Antibody Fv design against the Act minimal PKS acyl carrier protein

The starting design is an antibody Fv modelled with both chains resting on an acidic face of the Act minimal polyketide synthase (PKS) acyl carrier protein from Streptomyces. All structures and binding effects described here are computed predictions, not measurements.

Target: MSALTVDDLKKLLAETAGEDDSVDLAGELDTPFVDLGYDSLALLETAAVLQQRYGIALTDETVGRLGTPRELLDEVNTTPATA

Starting design: VH: QVQLQQSDAELVKPGASVKISCKASGYTSKRDLMHWAKQKPEQGLEWIGYIYPYSGIIKYNEKFKGKATLTADKSSSTAYMQLNSLTSEDSAVYFCKRIPRHHWGQGTTLTVSS VL: DIQMTQSPASLSVSVGETVTITCRASENIGNYLAWYQQKQGKSPQLLVYAVSKLGDGVPSRFSGSGSGTQYSLKINSLQSEDFGSYYCQHSTLEGSTFGGGTRLEIK

A model of the two together, with the target as the first chain:
Amino acid sequence: MSALTVDDLKKLLAETAGEDDSVDLAGELDTPFVDLGYDSLALLETAAVLQQRYGIALTDETVGRLGTPRELLDEVNTTPATA
Amino acid sequence: QVQLQQSDAELVKPGASVKISCKASGYTSKRDLMHWAKQKPEQGLEWIGYIYPYSGIIKYNEKFKGKATLTADKSSSTAYMQLNSLTSEDSAVYFCKRIPRHHWGQGTTLTVSS
Amino acid sequence: DIQMTQSPASLSVSVGETVTITCRASENIGNYLAWYQQKQGKSPQLLVYAVSKLGDGVPSRFSGSGSGTQYSLKINSLQSEDFGSYYCQHSTLEGSTFGGGTRLEIK
């Protein structure tokens, strides 16, 4: 699977947690999710879509410790996809 | 222009309740996280709690459990804080603040007078 | 509960000087720290978020730094409009704590 981009993550978060036109995700990759208006539910829903759409399985424990968009991207892009 | 408009100042008697509103406008978001803070005259800021209407999560500072109740109306983009059993110790300016971007409301002055 | 100890509580300085305000957390708080400025009779306004990121329109003479339990706000070449109160805040989904504040006054 190709690496997920910032744009891919932006679209994914918009699908699971809704859009917010005050935030530019590309400039906020190292900003805590809580400062961007994302809670743990939004991140768990995002992980479910990652599994369904890309075959990337992140455990709830892993998702719970990811604090920033960059951490999520790095985790996704280092997690082997399953068939 | 992003704006958090809080309700007008209140003058109330001890033992009453009050409900302070914070209406958001000037942007599009479905996931505002709304914090509330208390500031007594010439004193610092004290965190009361937050409400996240998108997921229904509410968190309180333990000091304010039983004193404050946070609610929200998503259809009107308005957050509310009710303060119960008012005493003179509740006289303060109360602020709302949204996440993301840390926009602040203008403050609502509450005066509890015997 | 995370405690935030902010120092100094007040400071008298002259225009053109450089000021450092500190916040110490009772435990590691990572990047979950913001700084606000509050002028008398006004709402607080964001200066810095995520430790070191400047808020929109904030002059570059403000900077934030720190990690672990120790955080600082630095104001270079103070201007007359910089006098007022300053607060740090730690925030996560579990809760939040403000520092006690620093009142910055003209000497």

Binder residues carry H: for the heavy chain or L: for the light chain, and target residues have no prefix. Numbering is sequential along each chain and follows no antibody scheme.

CDR-H1 lies along the target loop containing Asp20 and Asp21, while CDR-H2 reaches Ala17, Gly37 and Asp39. CDR-H3 rests on Val23, Asp35 and Leu36 and forms salt bridges from H:Arg98 to Asp20 and from H:Arg101 to Glu28. The light chain covers Gly27, Glu28, Thr31, Pro32 and Val34. Each candidate is made from, and compared with, the best design so far, called the parent sequence.

1. H:Y52L replaces a CDR-H2 tyrosine that hydrogen-bonds to the Gly37 backbone and packs on Asp39. Compared with the parent sequence, the candidate is predicted to bind far worse. The model cannot place it reliably on the target. A branched leucine probably substitutes poorly for a flat ring against this loop.

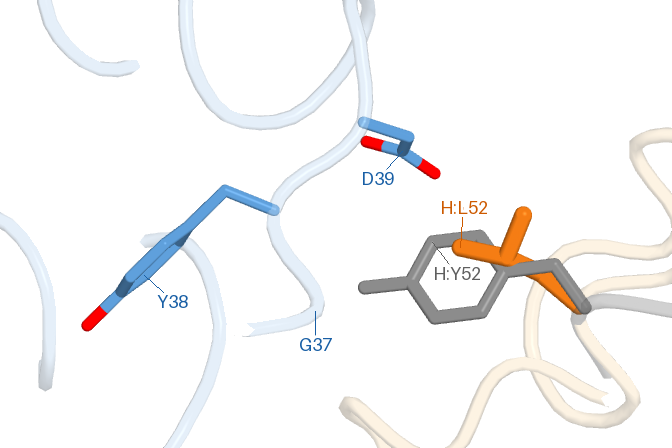
H:Y52L beside Gly37, Tyr38 and Asp39, with the old side chain in gray, the new one in orange and target residues in blue. In every panel, a dashed line is a polar contact in that particular model; some don't hold up in repeat predictions, and the text doesn't count them.

2. L:K53R changes a CDR-L2 lysine that donates a hydrogen bond to the Gly27 backbone. Following this swap, the target is expected to be bound less well. Arginine only grazes Gly27 and Thr31, and the bond is gone. Positive charge alone seems insufficient, perhaps because lysine's compact tip fits where the broad guanidinium group does not.

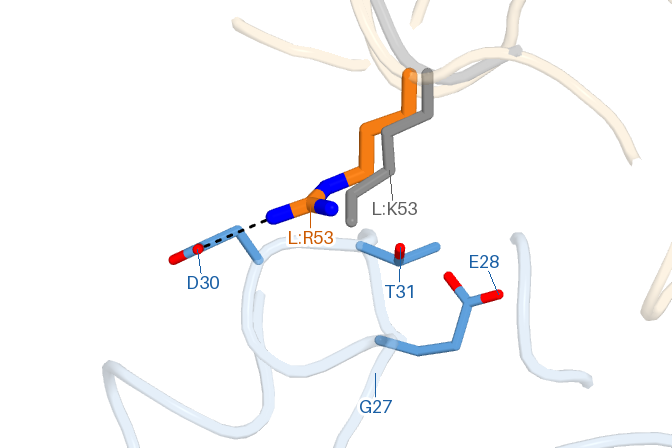
L:K53R with Gly27, Glu28, Asp30 and Thr31.

3. H:P100F alters the CDR-H3 proline that nestles against Val23 and Leu36. On a quick look at the prediction, it seems to hurt binding badly. No dependable pose emerges. Phenylalanine may be too large for this hydrophobic spot, and it also gives up proline's restraint on the loop backbone.

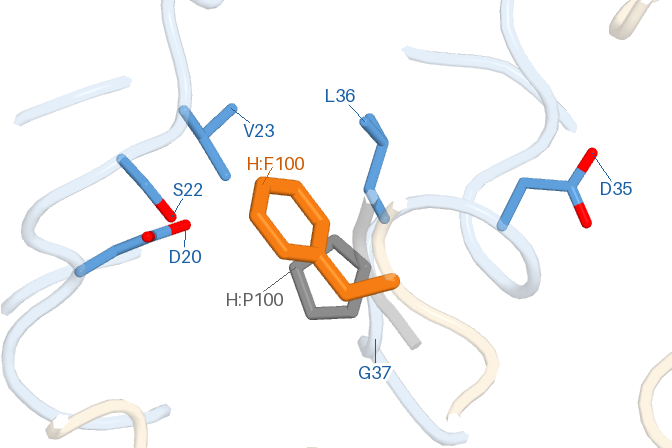
H:P100F with Asp20, Ser22, Val23, Asp35, Leu36 and Gly37.

4. L:A50F exchanges a CDR-L2 alanine that lightly brushes Thr31, Pro32 and Asp35. The predicted consequence is greatly weakened binding, with no convincing arrangement of the complex. Light contact need not mean spare room: the methyl group may already fill the available gap, so that a ring would push the surfaces apart.

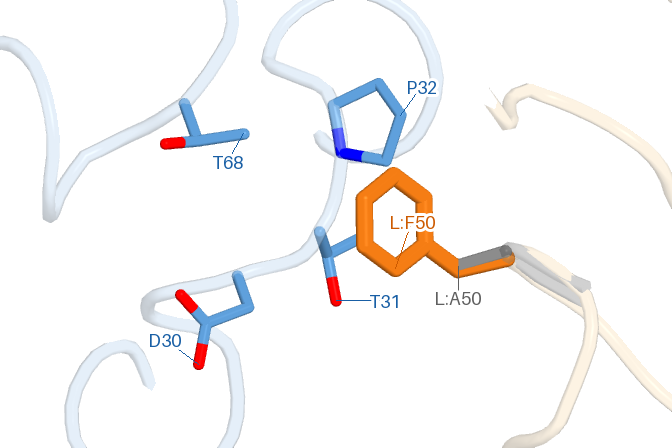
L:A50F laid onto the earlier design's pose, with Asp30, Thr31, Pro32 and Thr68.

5. L:Y49E swaps a framework tyrosine that hydrogen-bonds to Glu28 and lies against both Glu28 and Thr31. All told, the candidate is predicted to bind much more weakly, and its position on the target is uncertain. It loses the ring and hydroxyl that probably suit this site, and a carboxylate facing Glu28 would add repulsion.

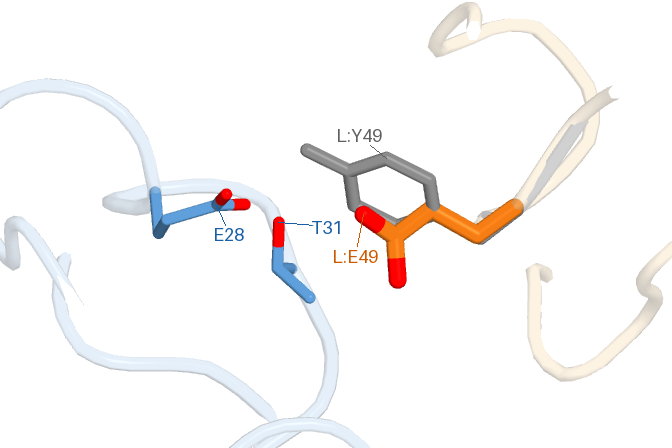
L:Y49E laid onto the earlier design's pose, with Glu28 and Thr31.

6. L:Y49V puts valine in place of the same tyrosine, which touches Glu28 and Thr31. Set against the parent sequence, its computed binding is judged far worse. Again the model finds no trustworthy pose. Valine is uncharged, so repulsion cannot be the whole story here; the tyrosine's reach and hydrogen bond probably matter in themselves.

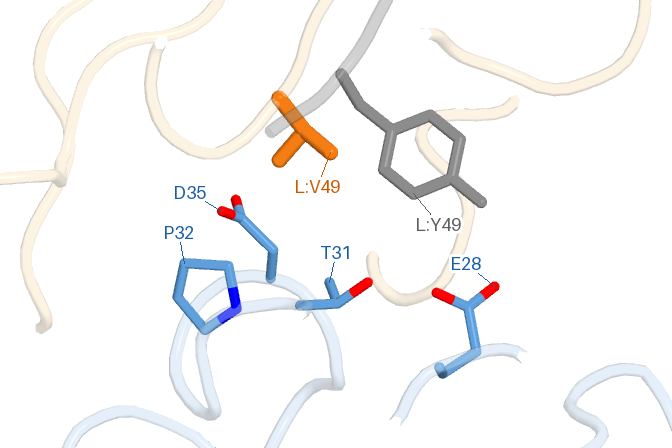
L:Y49V with Glu28, Thr31, Pro32 and Asp35.

7. H:Y52F removes just the hydroxyl from the tyrosine that bonds to the Gly37 backbone and rests on Asp39. After this swap, the target is predicted to be bound better, and the candidate becomes the parent sequence. Phenylalanine packs across Gly37, Tyr38 and Asp39, although H:Arg31 loses its hydrogen bond to the Leu36 backbone. Together with the leucine result, this suggests that the ring is the useful part and may settle more closely without the hydroxyl.

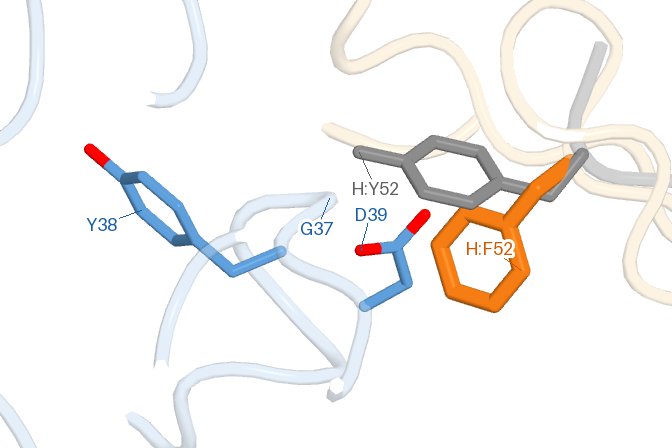
H:Y52F with Gly37, Tyr38 and Asp39.

8. L:N31L replaces a CDR-L1 asparagine that, in the current parent, hydrogen-bonds to the Asp30 backbone and packs on Pro32. In the prediction, it seems to hurt binding. Leucine keeps the Pro32 contact but has no polar group for the bond, which is a likely cause. CDR-H1 gains backbone bonds to Glu19 and Asp21, while H:Phe52 slips off Gly37 and Tyr38.

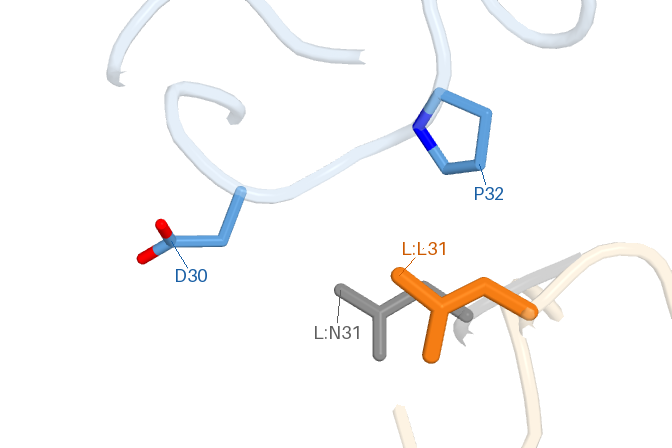
L:N31L with Asp30 and Pro32.

9. H:S29L changes a CDR-H1 serine that sits against Asp20 and hydrogen-bonds to it. The computed consequence is weakened binding. Leucine makes no lasting contact, and H:Arg31 stops packing on Asp20, though it gains a bond to the Ala17 backbone. A small hydroxyl is probably a better partner for the carboxylate than a bulky hydrocarbon.

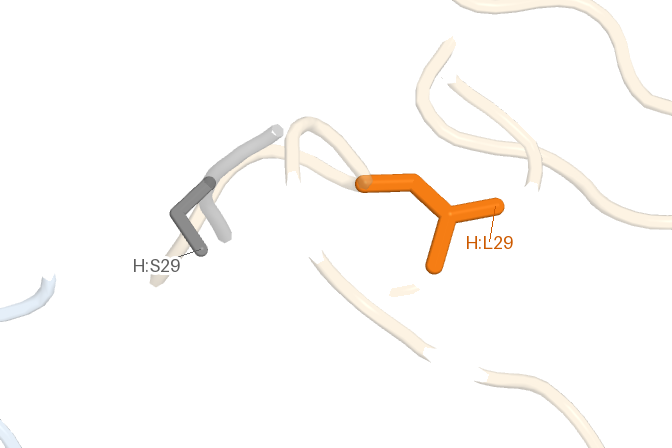
H:S29L with the old binder laid onto the new pose and no target residue close enough to draw.

10. L:Y49W brings tryptophan to the framework position where tyrosine meets Glu28 and Thr31. Overall, the candidate is expected to bind far more weakly, and it has no well-defined pose. Aromatic character is apparently not enough. The indole is wider and cannot put a hydrogen-bond donor where tyrosine holds its hydroxyl.

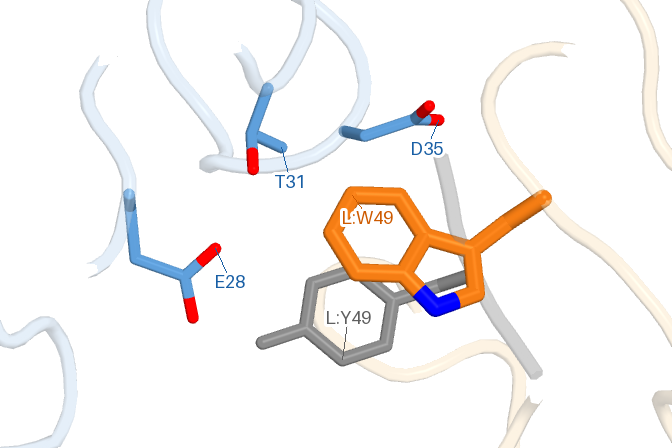
L:Y49W with Glu28, Thr31 and Asp35.

11. L:L93W exchanges a CDR-L3 leucine whose only contact in the parent sequence is Val34. Its predicted binding is judged better than the parent's, and the swap is carried forward alongside H:Y52F. Tryptophan spreads over Phe33, Val34, Tyr38, Asp39, Ser40 and Leu43 and hydrogen-bonds to the Tyr38 backbone, while H:Phe52 loses touch with Gly37. The indole appears to fill a partly hydrophobic patch that leucine barely reaches, with its ring NH supplying a polar anchor.

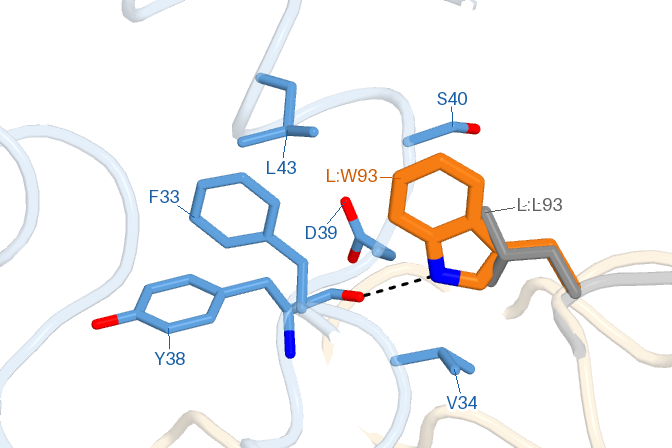
L:L93W with Phe33, Val34, Tyr38, Asp39, Ser40 and Leu43.

12. L:N31G removes the asparagine side chain that bonds to the Asp30 backbone and rests on Pro32. With this swap, the target is expected to be bound less well. Glycine scarcely reaches Pro32. Elsewhere, new bonds form to Asp21 and Thr16, but packing on Gly37, Tyr38 and Leu41 is reduced. Both leucine and glycine forfeit the Asp30 bond, which points to the amide as the valuable feature.

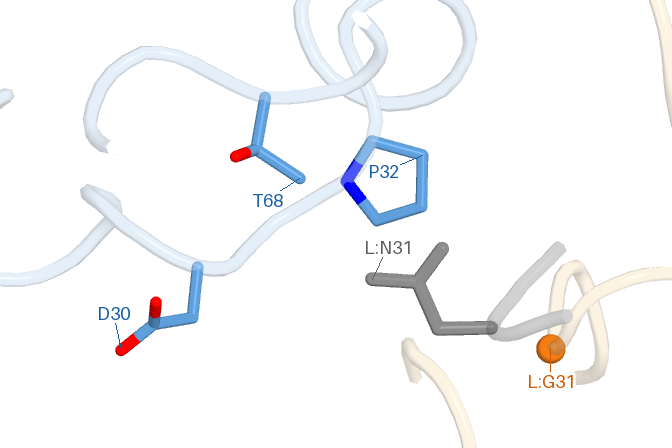
L:N31G with Asp30, Pro32 and Thr68.

13. H:Y54N replaces a CDR-H2 tyrosine that touches Thr16 and Ala17 in the starting design but has no stable contact in the current parent. Going by the prediction, it seems to help binding, and it joins the parent sequence. Asparagine makes no stable contact either, so direct contacts do not explain the gain. The effect may be indirect, since H:Phe52 regains Gly37 and H:Pro100 now packs on Asp20.

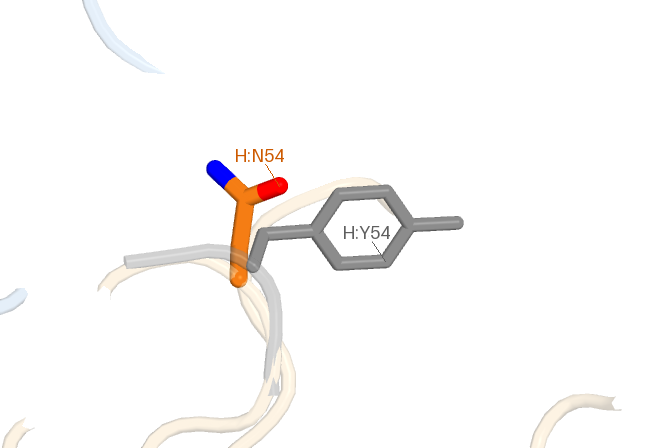
H:Y54N, with no target residue close enough to draw.

14. H:D32E lengthens a CDR-H1 aspartate that lies near the similarly charged Asp20. The predicted consequence is essentially preserved binding, and the parent sequence stays as it is. Glutamate avoids the close approach to Asp20 and skims Gly37, while H:Arg31 picks up Ala17 and H:Ile99 picks up Leu36. The swap retains a negative charge beside an acidic surface, which may be why little changes.

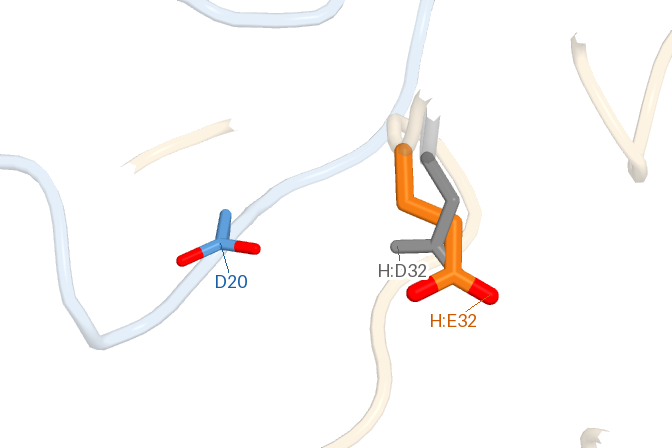
H:D32E with Asp20.

15. H:R31Y swaps a CDR-H1 arginine that now hydrogen-bonds to the backbones of Gly18 and Leu36 and packs on Gly37 and Tyr38. All told, the candidate is modelled as binding much more weakly. Tyrosine nevertheless touches the stretch from Ala17 to Asp20 as well as Gly37 and Tyr38, and it bonds to Tyr38 and the Gly18 backbone. This wider footprint apparently cannot replace a positive charge near the acidic loop, or arginine's ability to bridge two backbone sites.

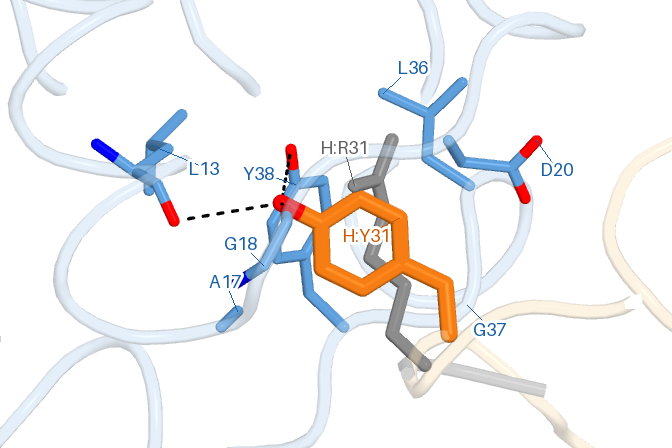
H:R31Y with Ala17, Gly18, Asp20, Leu36, Gly37 and Tyr38.

16. H:F52V changes the phenylalanine that spans Gly37, Tyr38 and Asp39. Against the parent sequence, its computed binding comes out worse. Valine reaches only Asp39, and new CDR-H1 contacts with Asp20, Asp21 and Gly37 do not make up the difference. As with leucine, an aliphatic side chain seems unable to stand in for the ring.

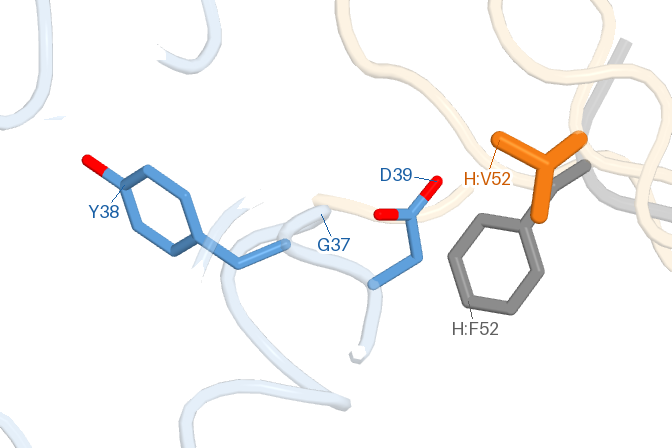
H:F52V with Gly37, Tyr38 and Asp39.

17. L:K53E reverses the charge of the lysine that bonds to the Gly27 backbone and, in this parent, forms a salt bridge with Glu28. Following the swap, the target is predicted to be bound less well. Glutamate holds no steady contact, as expected for a group that cannot donate the bond and would repel Glu28. Since arginine also falls short, the site probably depends on lysine's shape as well as its charge.

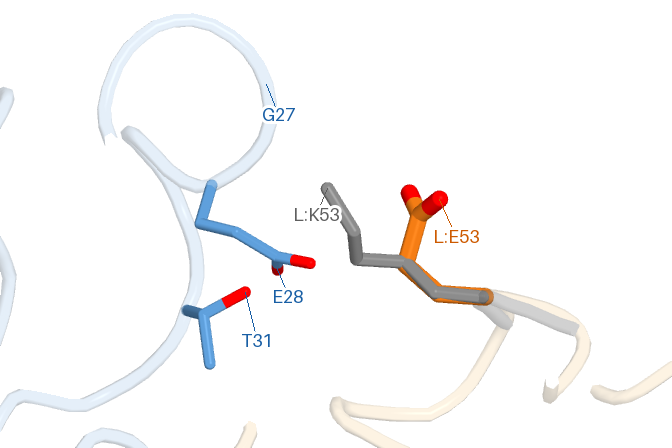
L:K53E with Gly27, Glu28 and Thr31.

18. L:Y49M places methionine where tyrosine bonds to Glu28 and packs on Glu28 and Thr31. In the model, it seems to hurt binding. Methionine only brushes Glu28, and although L:Lys53 now packs on that residue, H:His102 loses its hydrogen bond and packing with Asp35. The flexible chain may be easier to accommodate than the other replacements, but none supplies tyrosine's combination of ring and hydroxyl.

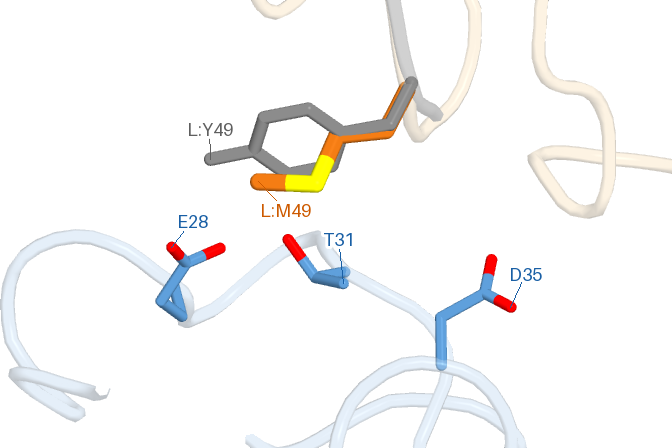
L:Y49M with Glu28, Thr31 and Asp35.

The best design overall is H:Y52F/H:Y54N/L:L93W. It is predicted to bind far better than the starting design, and its interface is modelled with confidence.

Final design: VH: QVQLQQSDAELVKPGASVKISCKASGYTSKRDLMHWAKQKPEQGLEWIGYIFPNSGIIKYNEKFKGKATLTADKSSSTAYMQLNSLTSEDSAVYFCKRIPRHHWGQGTTLTVSS VL: DIQMTQSPASLSVSVGETVTITCRASENIGNYLAWYQQKQGKSPQLLVYAVSKLGDGVPSRFSGSGSGTQYSLKINSLQSEDFGSYYCQHSTWEGSTFGGGTRLEIK

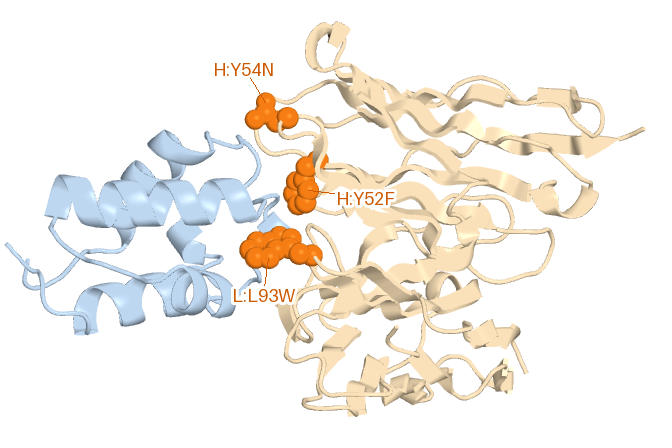
The whole final complex, with the target in pale blue, the binder in pale orange and side chains that differ from the start as orange spheres.

For this target, the predictions favor aromatic packing around Gly37 to Asp39: phenylalanine at H:52, and tryptophan at L:93, where it also reaches Val34, Ser40 and Leu43. Nearby, asparagine is preferred to tyrosine at H:54, for reasons that remain unclear.

The acidic loops favor positive charges and well-placed hydrogen-bond donors. These are H:Arg31 between Gly18 and Leu36, H:Ser29 at Asp20, L:Asn31 at the Asp30 backbone, L:Lys53 at Gly27 and Glu28, and the framework residue L:Tyr49 at Glu28. The salt bridges from H:Arg98 and H:Arg101 fit the same pattern, though neither position is tested. Aspartate and glutamate fare about equally at H:32.

The predictions argue against bulky rings in place of H:Pro100 or L:Ala50, aliphatic side chains at H:52, acidic side chains facing Glu28, and trading the polar anchors for hydrophobic bulk, even when the replacement touches more of the target.